User: The target is a thiamine pyrophosphate-binding protein from Streptomyces roseolus: MTTTPGTAPPRHIDLAEAVLLTLARLGFGHFTGVPCAMLHGVFRLLEGAPRSPHPELRDLVYLPAPHEDAAISMATGMALTGGDAAVFLAHTGPGHALAALTALNRAYEVPLLVVVGRPAKDAEEEPDGLDAQFAPPGVVLDPLRPEEAVGECHRLMQRTRRPAVLIVTEPL

The starting design is a 63-residue minibinder: MRTYRFKGVTVEIDDDGIPTITIEDPSDIKIYIAPFKSKGKEYFIVALIDEDGDPLIVVTKKR

This is the structural model for those sequences.
Amino acid sequence: MTTTPGTAPPRHIDLAEAVLLTLARLGFGHFTGVPCAMLHGVFRLLEGAPRSPHPELRDLVYLPAPHEDAAISMATGMALTGGDAAVFLAHTGPGHALAALTALNRAYEVPLLVVVGRPAKDAEEEPDGLDAQFAPPGVVLDPLRPEEAVGECHRLMQRTRRPAVLIVTEPL
Amino acid sequence: MRTYRFKGVTVEIDDDGIPTITIEDPSDIKIYIAPFKSKGKEYFIVALIDEDGDPLIVVTKKR
Repeated sequence: MTTTPGTAPPRHIDLAEAVLLTLARLGFGHFTGVPCAMLHGVFRLLEGAPRSPHPELRDLVYLPAPHEDAAISMATGMALTGGDAAVFLAHTGPGHALAALTALNRAYEVPLLVVVGRPAKDAEEEPDGLDAQFAPPGVVLDPLRPEEAVGECHRLMQRTRRPAVLIVTEPL
Repeated sequence: MRTYRFKGVTVEIDDDGIPTITIEDPSDIKIYIAPFKSKGKEYFIVALIDEDGDPLIVVTKKR
């Protein structure tokens, strides 16, 4: 996939590229996350951003993190230097992400976008995710219209000054 | 110079923006330190996270 011109990349890489480009165009310049299989495509793009064929991605700042609370805390720190920040997390361990988001939002008033990989089986059945009653608002990514979901999250963050969650049910 | 205290951990930032972290008591504090560059400027993030998940975030610009 790396440099094959004229051949479409795999579907999930096209989607990851669309999501990341939309984020960059909206002003998201700072990224963290906990590398995981479900979000592999976006992590590869972030790691390769300085050499991306897309100029919008070449100046992105990306810090991989070992745990969800570190990823969220580091993204908050980067957002304090300016610009919107996004955090890419796997589904597992939503309680730590919720606690970190709640504490950070109260203390620093920095809205974050949290992109959570959640398999479709668990998207509607799991009660303890980031969509609990006191969790930030969540938007499910429609892979046919990724720019709309990302834009909705961004508008929610701007209007509420609270975090927003983009729920990803297919590999990104 | 600025000083931040968090549950037995102290973060001191000198005039050059360099953090020094001192652990005064044994603690369940997670400590994450990350340098990063953004728009040609160098920064440090120091994130302290206690056992309940409550954080203290310090961002400093390296001179």

What is the site like?

Model: It is mostly helical, with a largely nonpolar surface around target M74, G77, M78 and L104, bordered by H30, T81, Y108 and acidic D69. Three binder strands lie across it. All structures here are computer models, and binding effects are predicted from them rather than measured. Each variant modifies the best design so far, and only improvements carry forward.

User: How does Y43→F + D52→G + I57→T alter the interaction?

Model: The predicted interaction is diminished. Binder T57 keeps the backbone hydrogen bond to target Y108 but loses isoleucine's packing against S73, L104 and Y108, a plausible cost of a smaller, polar side chain. Binder F43 still meets target T81, and loop position 52 makes no lasting contact either way.

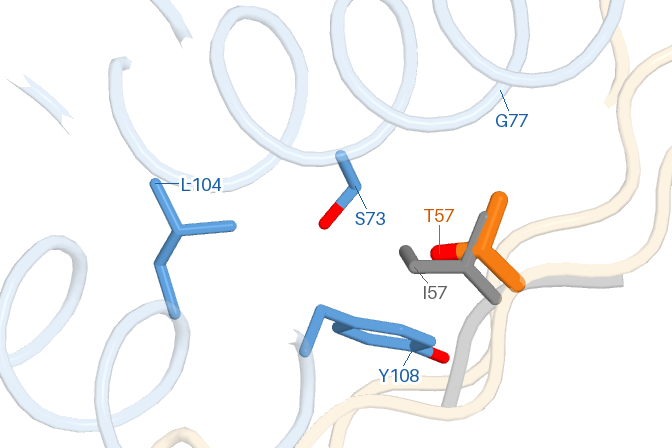
I57→T near target S73, L104 and Y108, with the old side chain gray, the new one orange and target residues blue. Here and below, any dashes link polar atoms that lie close in one sampled model; the text goes by what most predictions agree on, which may be fewer bonds.

User: Up, down or flat for F36→R + K37→R + I57→P?

Model: Sharply down, by prediction. No reliable binding arrangement emerges. Arginine may suit the target patch of V61, L63, M78 and T81 less than phenylalanine does, and proline lacks the backbone NH that strands use for hydrogen bonding.

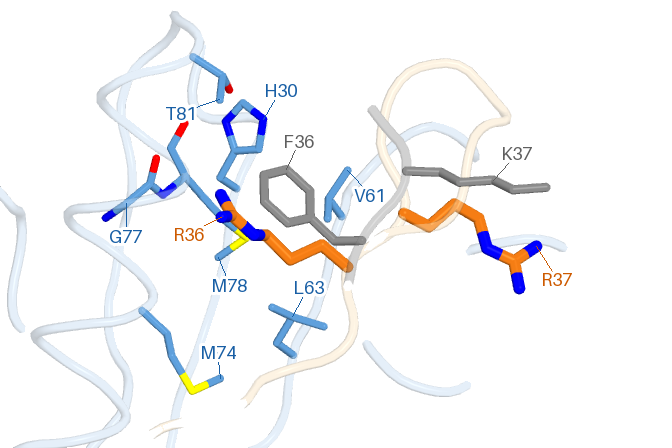
F36→R + K37→R overlaid on the earlier pose, near target V61, L63, M78 and T81.

User: What does S38→F + Y43→F + D54→S do to the strength of the complex?

Model: It weakens it in the model. Binder position 38 trades a hydrogen bond to target H30 for packing against H30, V61, T81 and G82, so extra bulk may not repay the lost polar contact. The other changes leave contacts as they are.

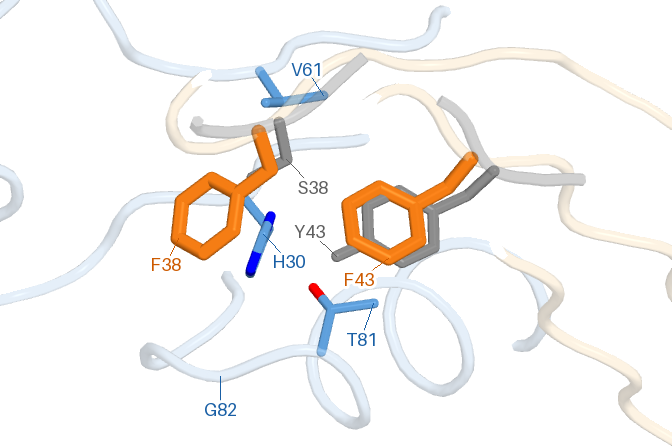
S38→F + Y43→F near target H30, V61, T81 and G82.

User: Would I45→L + P55→K bind better or worse?

Model: Much worse, the prediction says. Binder L45 still covers target M74 and G77, whereas K55 keeps target L104 but loses A103, perhaps because charge fits poorly there. Binder F36 also shifts from target V61 and L63 toward H30, and binder S38 loses its hydrogen bond.

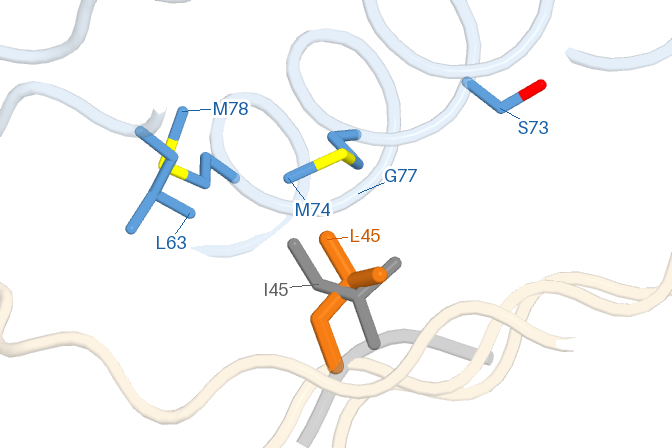
I45→L near target M74, G77 and M78.

User: Does I49→K + L56→V make a weaker binder?

Model: Yes, it is predicted to be weaker. Binder I49 rests against target D69, but lysine hardly reaches it, and binder K30 loses its salt bridge to that aspartate. The two positive charges may interfere. Position 56 only grazes target Y108 either way.

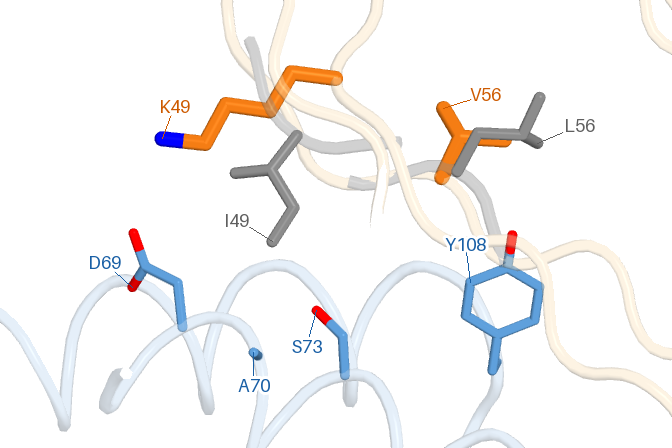
I49→K + L56→V near target D69, A70 and Y108.

User: How does E24→K + I45→L alter the interaction?

Model: The computed interaction is essentially unaltered. Loop position 24 has no stable target contact, and leucine covers target M74 and G77 as isoleucine does. That points toward P55→K as the earlier liability.

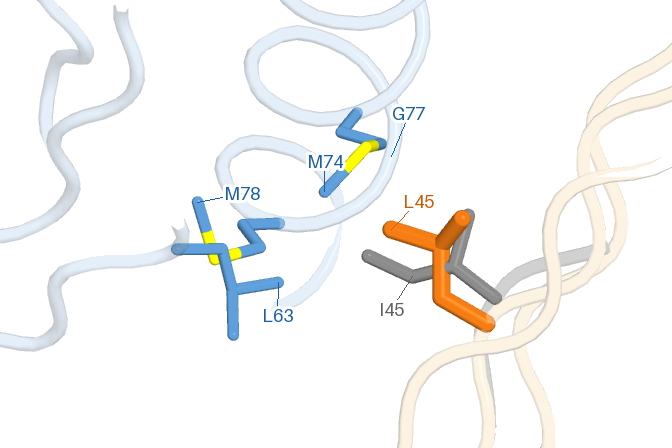
I45→L near target L63, M74, G77 and M78.

User: Is binding up, down or flat with K30→F + F36→K?

Model: Predicted binding is far down. The binder cannot be placed with confidence. Phenylalanine cannot form the salt bridge to target D69, and lysine brings charge to the greasy patch around target M78; either could be responsible.

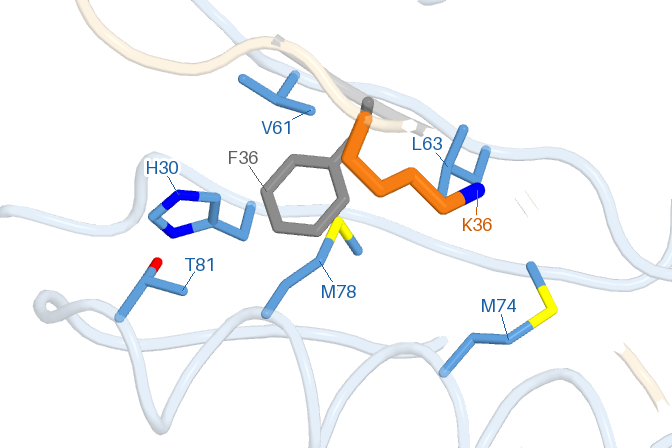
F36→K overlaid on the earlier pose, near target V61, L63 and M78.

User: What does S38→N + G53→H do to the complex?

Model: It is predicted to strengthen it, making this the best design so far. Where serine bonds to target H30, binder N38 leans on H30 and hydrogen-bonds to target T81 and the backbone of T81 and G82. An amide both donates and accepts hydrogen bonds, which may suit this helix end. Binder H53 adds contact with target A99, and binder K37 gains a backbone bond to target H30, so neither change earns sole credit.

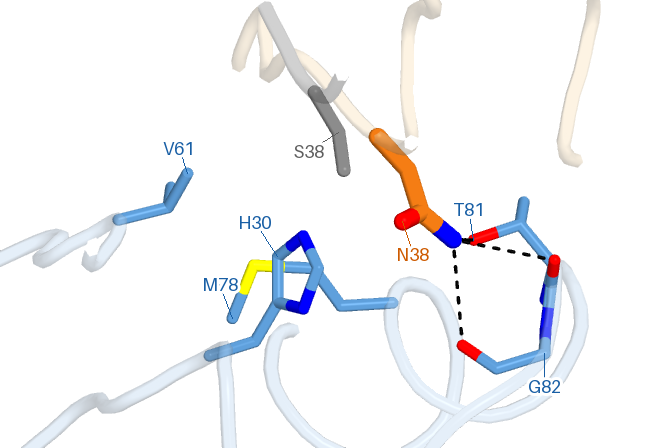
S38→N near target H30, T81 and G82.

User: Would N38→S + I45→L bind better or worse than that?

Model: Worse, as modelled. Serine bonds to target H30 but gives up the network with T81 and G82. Since leucine preserves its position's contacts, the lost network is the likelier cause.

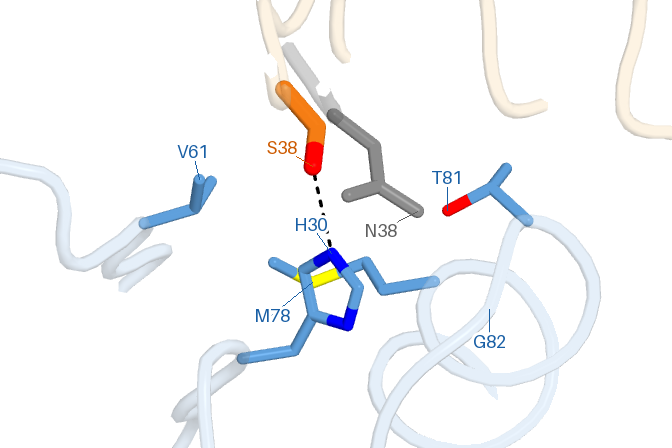
N38→S near target H30, T81 and G82.

User: Is the binder weaker with K30→A + N38→H?

Model: Yes, much weaker by prediction. Alanine drops the salt bridge to target D69, while histidine touches target H30 without asparagine's hydrogen bonds. A new bond from binder H53 to target D69 apparently cannot compensate.

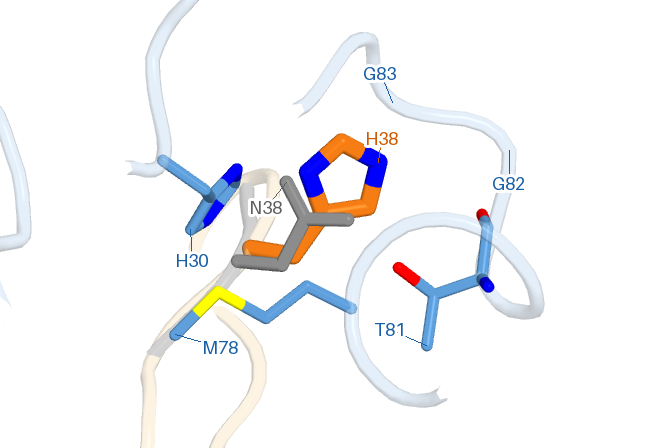
N38→H near target H30, T81 and G82.

User: How does K37→H + I45→V + I57→N alter the interaction?

Model: The modelled interaction is greatly diminished. Binder H37 keeps the backbone bond to target H30, but the shorter V45 loses target G77. Binder N57 gains a bond to the backbone of target S73 yet loses L104. Thinner nonpolar packing may explain the drop.

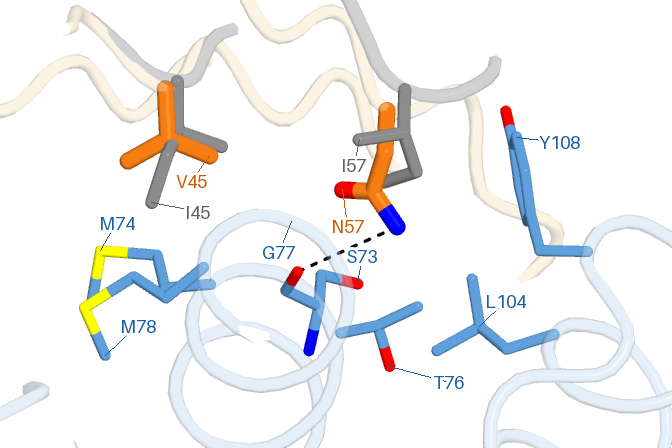
I57→N + I45→V near target S73, M74, G77 and L104.

User: Up, down or flat for F36→H + V59→H?

Model: Steeply down in the prediction, with no dependable placement. Histidine is more polar than the phenylalanine against target M78 and bulkier than the valine against target G77, so both may fit badly.

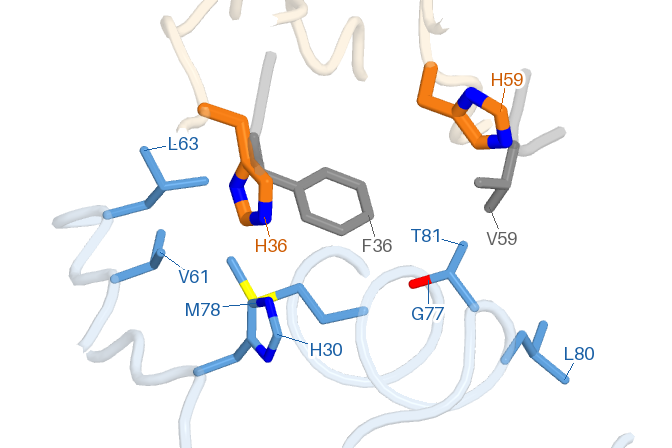
F36→H + V59→H near target G77, M78 and T81.

User: What does F36→V + I57→Y do to the complex's strength?

Model: It is expected to weaken it greatly. The model settles on no clear arrangement. Valine may underfill the space by target M78 and T81, while tyrosine may crowd target S73 and L104.

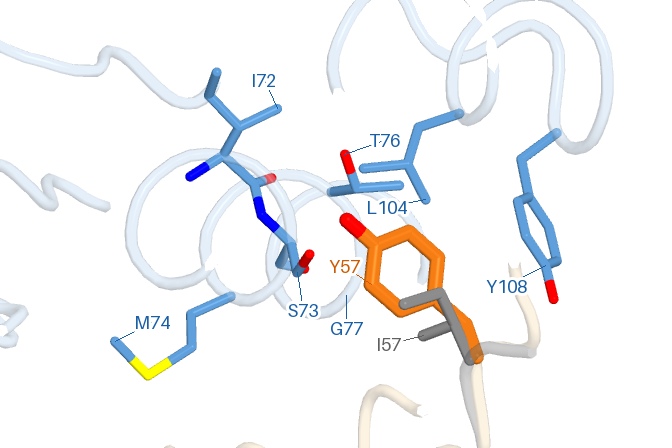
I57→Y overlaid on the earlier pose, near target S73, L104 and Y108.

User: Would Y43→A + I45→L + I57→T bind better or worse?

Model: Far worse, by prediction, and its position on the target is uncertain. Alanine removes the ring that meets target T81, plausibly compounding the packing loss seen earlier with binder T57.

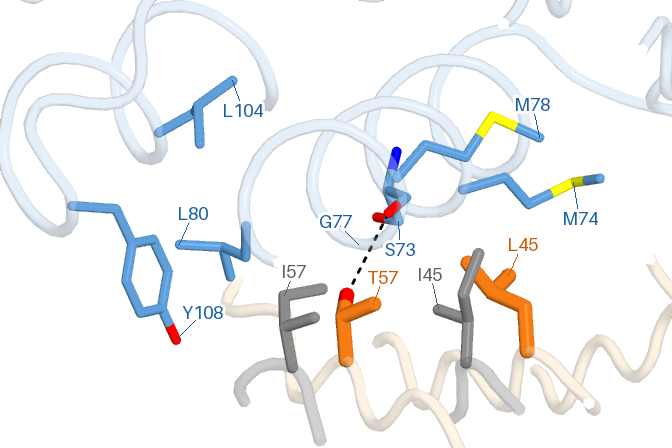
I57→T + I45→L near target S73, M74, G77 and L104.

User: Does K30→R + A47→V + I57→V make a weaker binder?

Model: No, it is predicted to be stronger and becomes the best design so far. Binder R30 keeps the salt bridge to target D69 and adds a hydrogen bond to H67. Binder V47 packs against target S73 and M74, where alanine only brushes S73. Binder V57 loses target L104 but retains S73 and the backbone bond to Y108. Arginine's extra hydrogen-bond donors and the fuller packing at 47 may outweigh that loss.

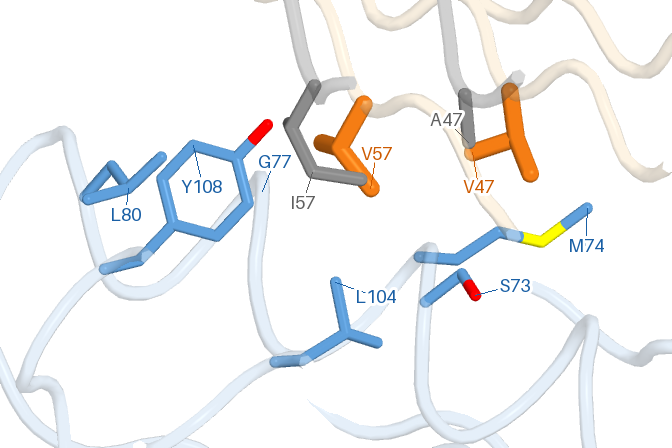
I57→V + A47→V near target S73, M74, L104 and Y108.

User: How does E42→L + I45→L alter the interaction?

Model: The predicted interaction is enhanced, and both changes carry forward. The contacts do not explain why: position 42 has no lasting target contact before or after, and 45 still covers target M74 and G77.

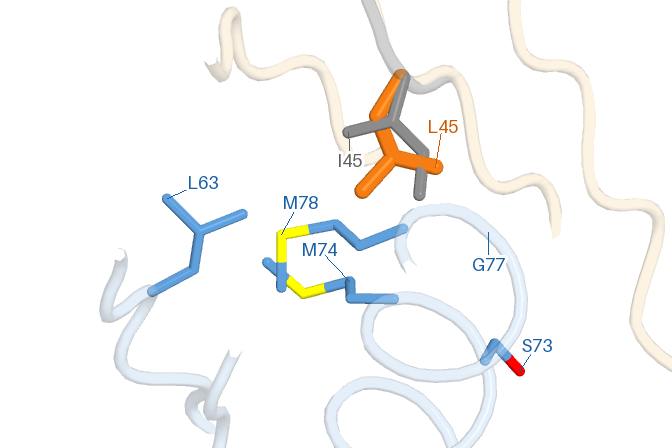
I45→L near target M74, G77 and M78.

User: Up, down or flat for N38→S + H53→F?

Model: Flat, as computed, so neither is kept. Serine loses the bonds to the target backbone but here retains one to target T81, which may soften the loss. Phenylalanine gives up histidine's bond to target D69 and contact with H96, without evident net cost.

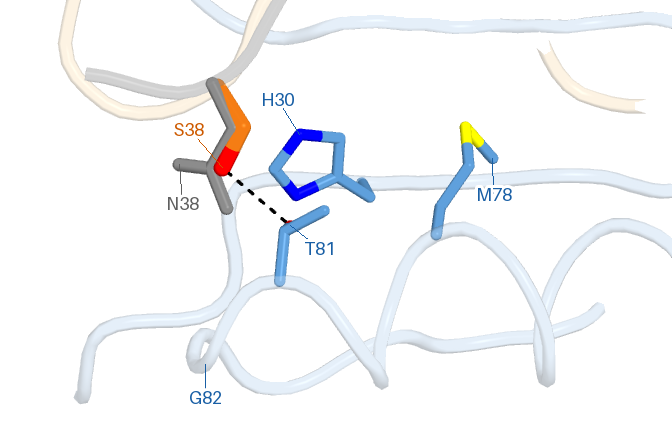
N38→S near target H30, T81 and G82.

User: What does H53→G + P55→S + V57→I do to the complex?

Model: Nothing notable is predicted, so the best design so far stands. Glycine loses target D69 and H96, and serine only skims target L104, while isoleucine adds packing against target T76, L104 and Y108. These effects may cancel.

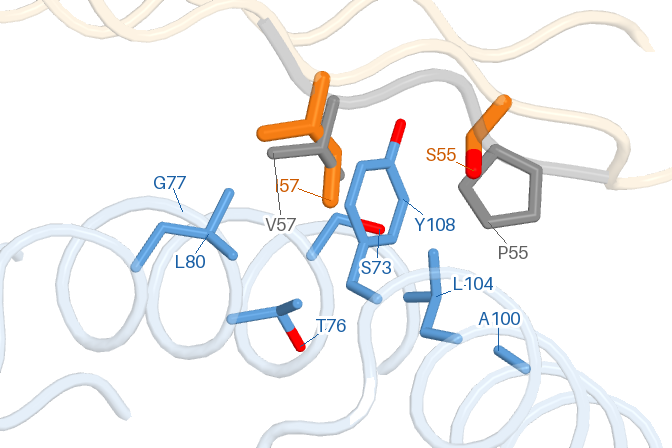
V57→I + P55→S near target S73, T76, L104 and Y108.

User: Which design is best overall?

Model: The one with K30→R + S38→N + E42→L + I45→L + A47→V + G53→H + I57→V: MRTYRFKGVTVEIDDDGIPTITIEDPSDIRIYIAPFKNKGKLYFLVVLIDEDHDPLVVVTKKR

It is predicted to bind far better than the start, with a confidently modelled interface.

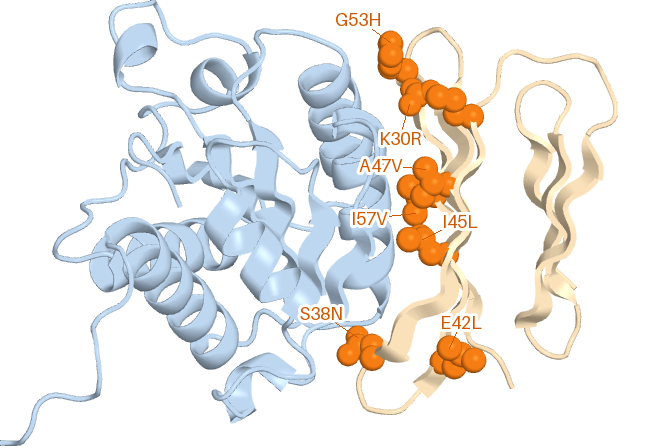
The final complex, with the target pale blue, the binder pale orange and side chains that differ from the start as orange spheres.

User: What does this target want from a binder?

Model: The predictions favor a nonpolar strand face with polar anchors at its edges, though grouped changes leave individual roles inferred. In the center, they favor medium aliphatic side chains at binder 45, 47 and 59 over target S73, M74 and G77, plus valine or isoleucine at 57, backbone-bonded to target Y108. Binder F36 supplies a ring against target M78 and T81, supported by binder Y43 on T81 and binder Y32 on target P66 and A70.

At the edges, they favor arginine or lysine at binder 30 for target D69, with nonpolar binder I49 alongside, and a small hydrogen-bonding residue, preferably asparagine, at 38 for target T81 and G82. Binder 53 appears more forgiving.

They disfavor variants that replace binder F36, remove the positive charge at 30, put rings at 38 or 59, add lysine at 49 or 55, or place a polar residue, tyrosine or proline at 57.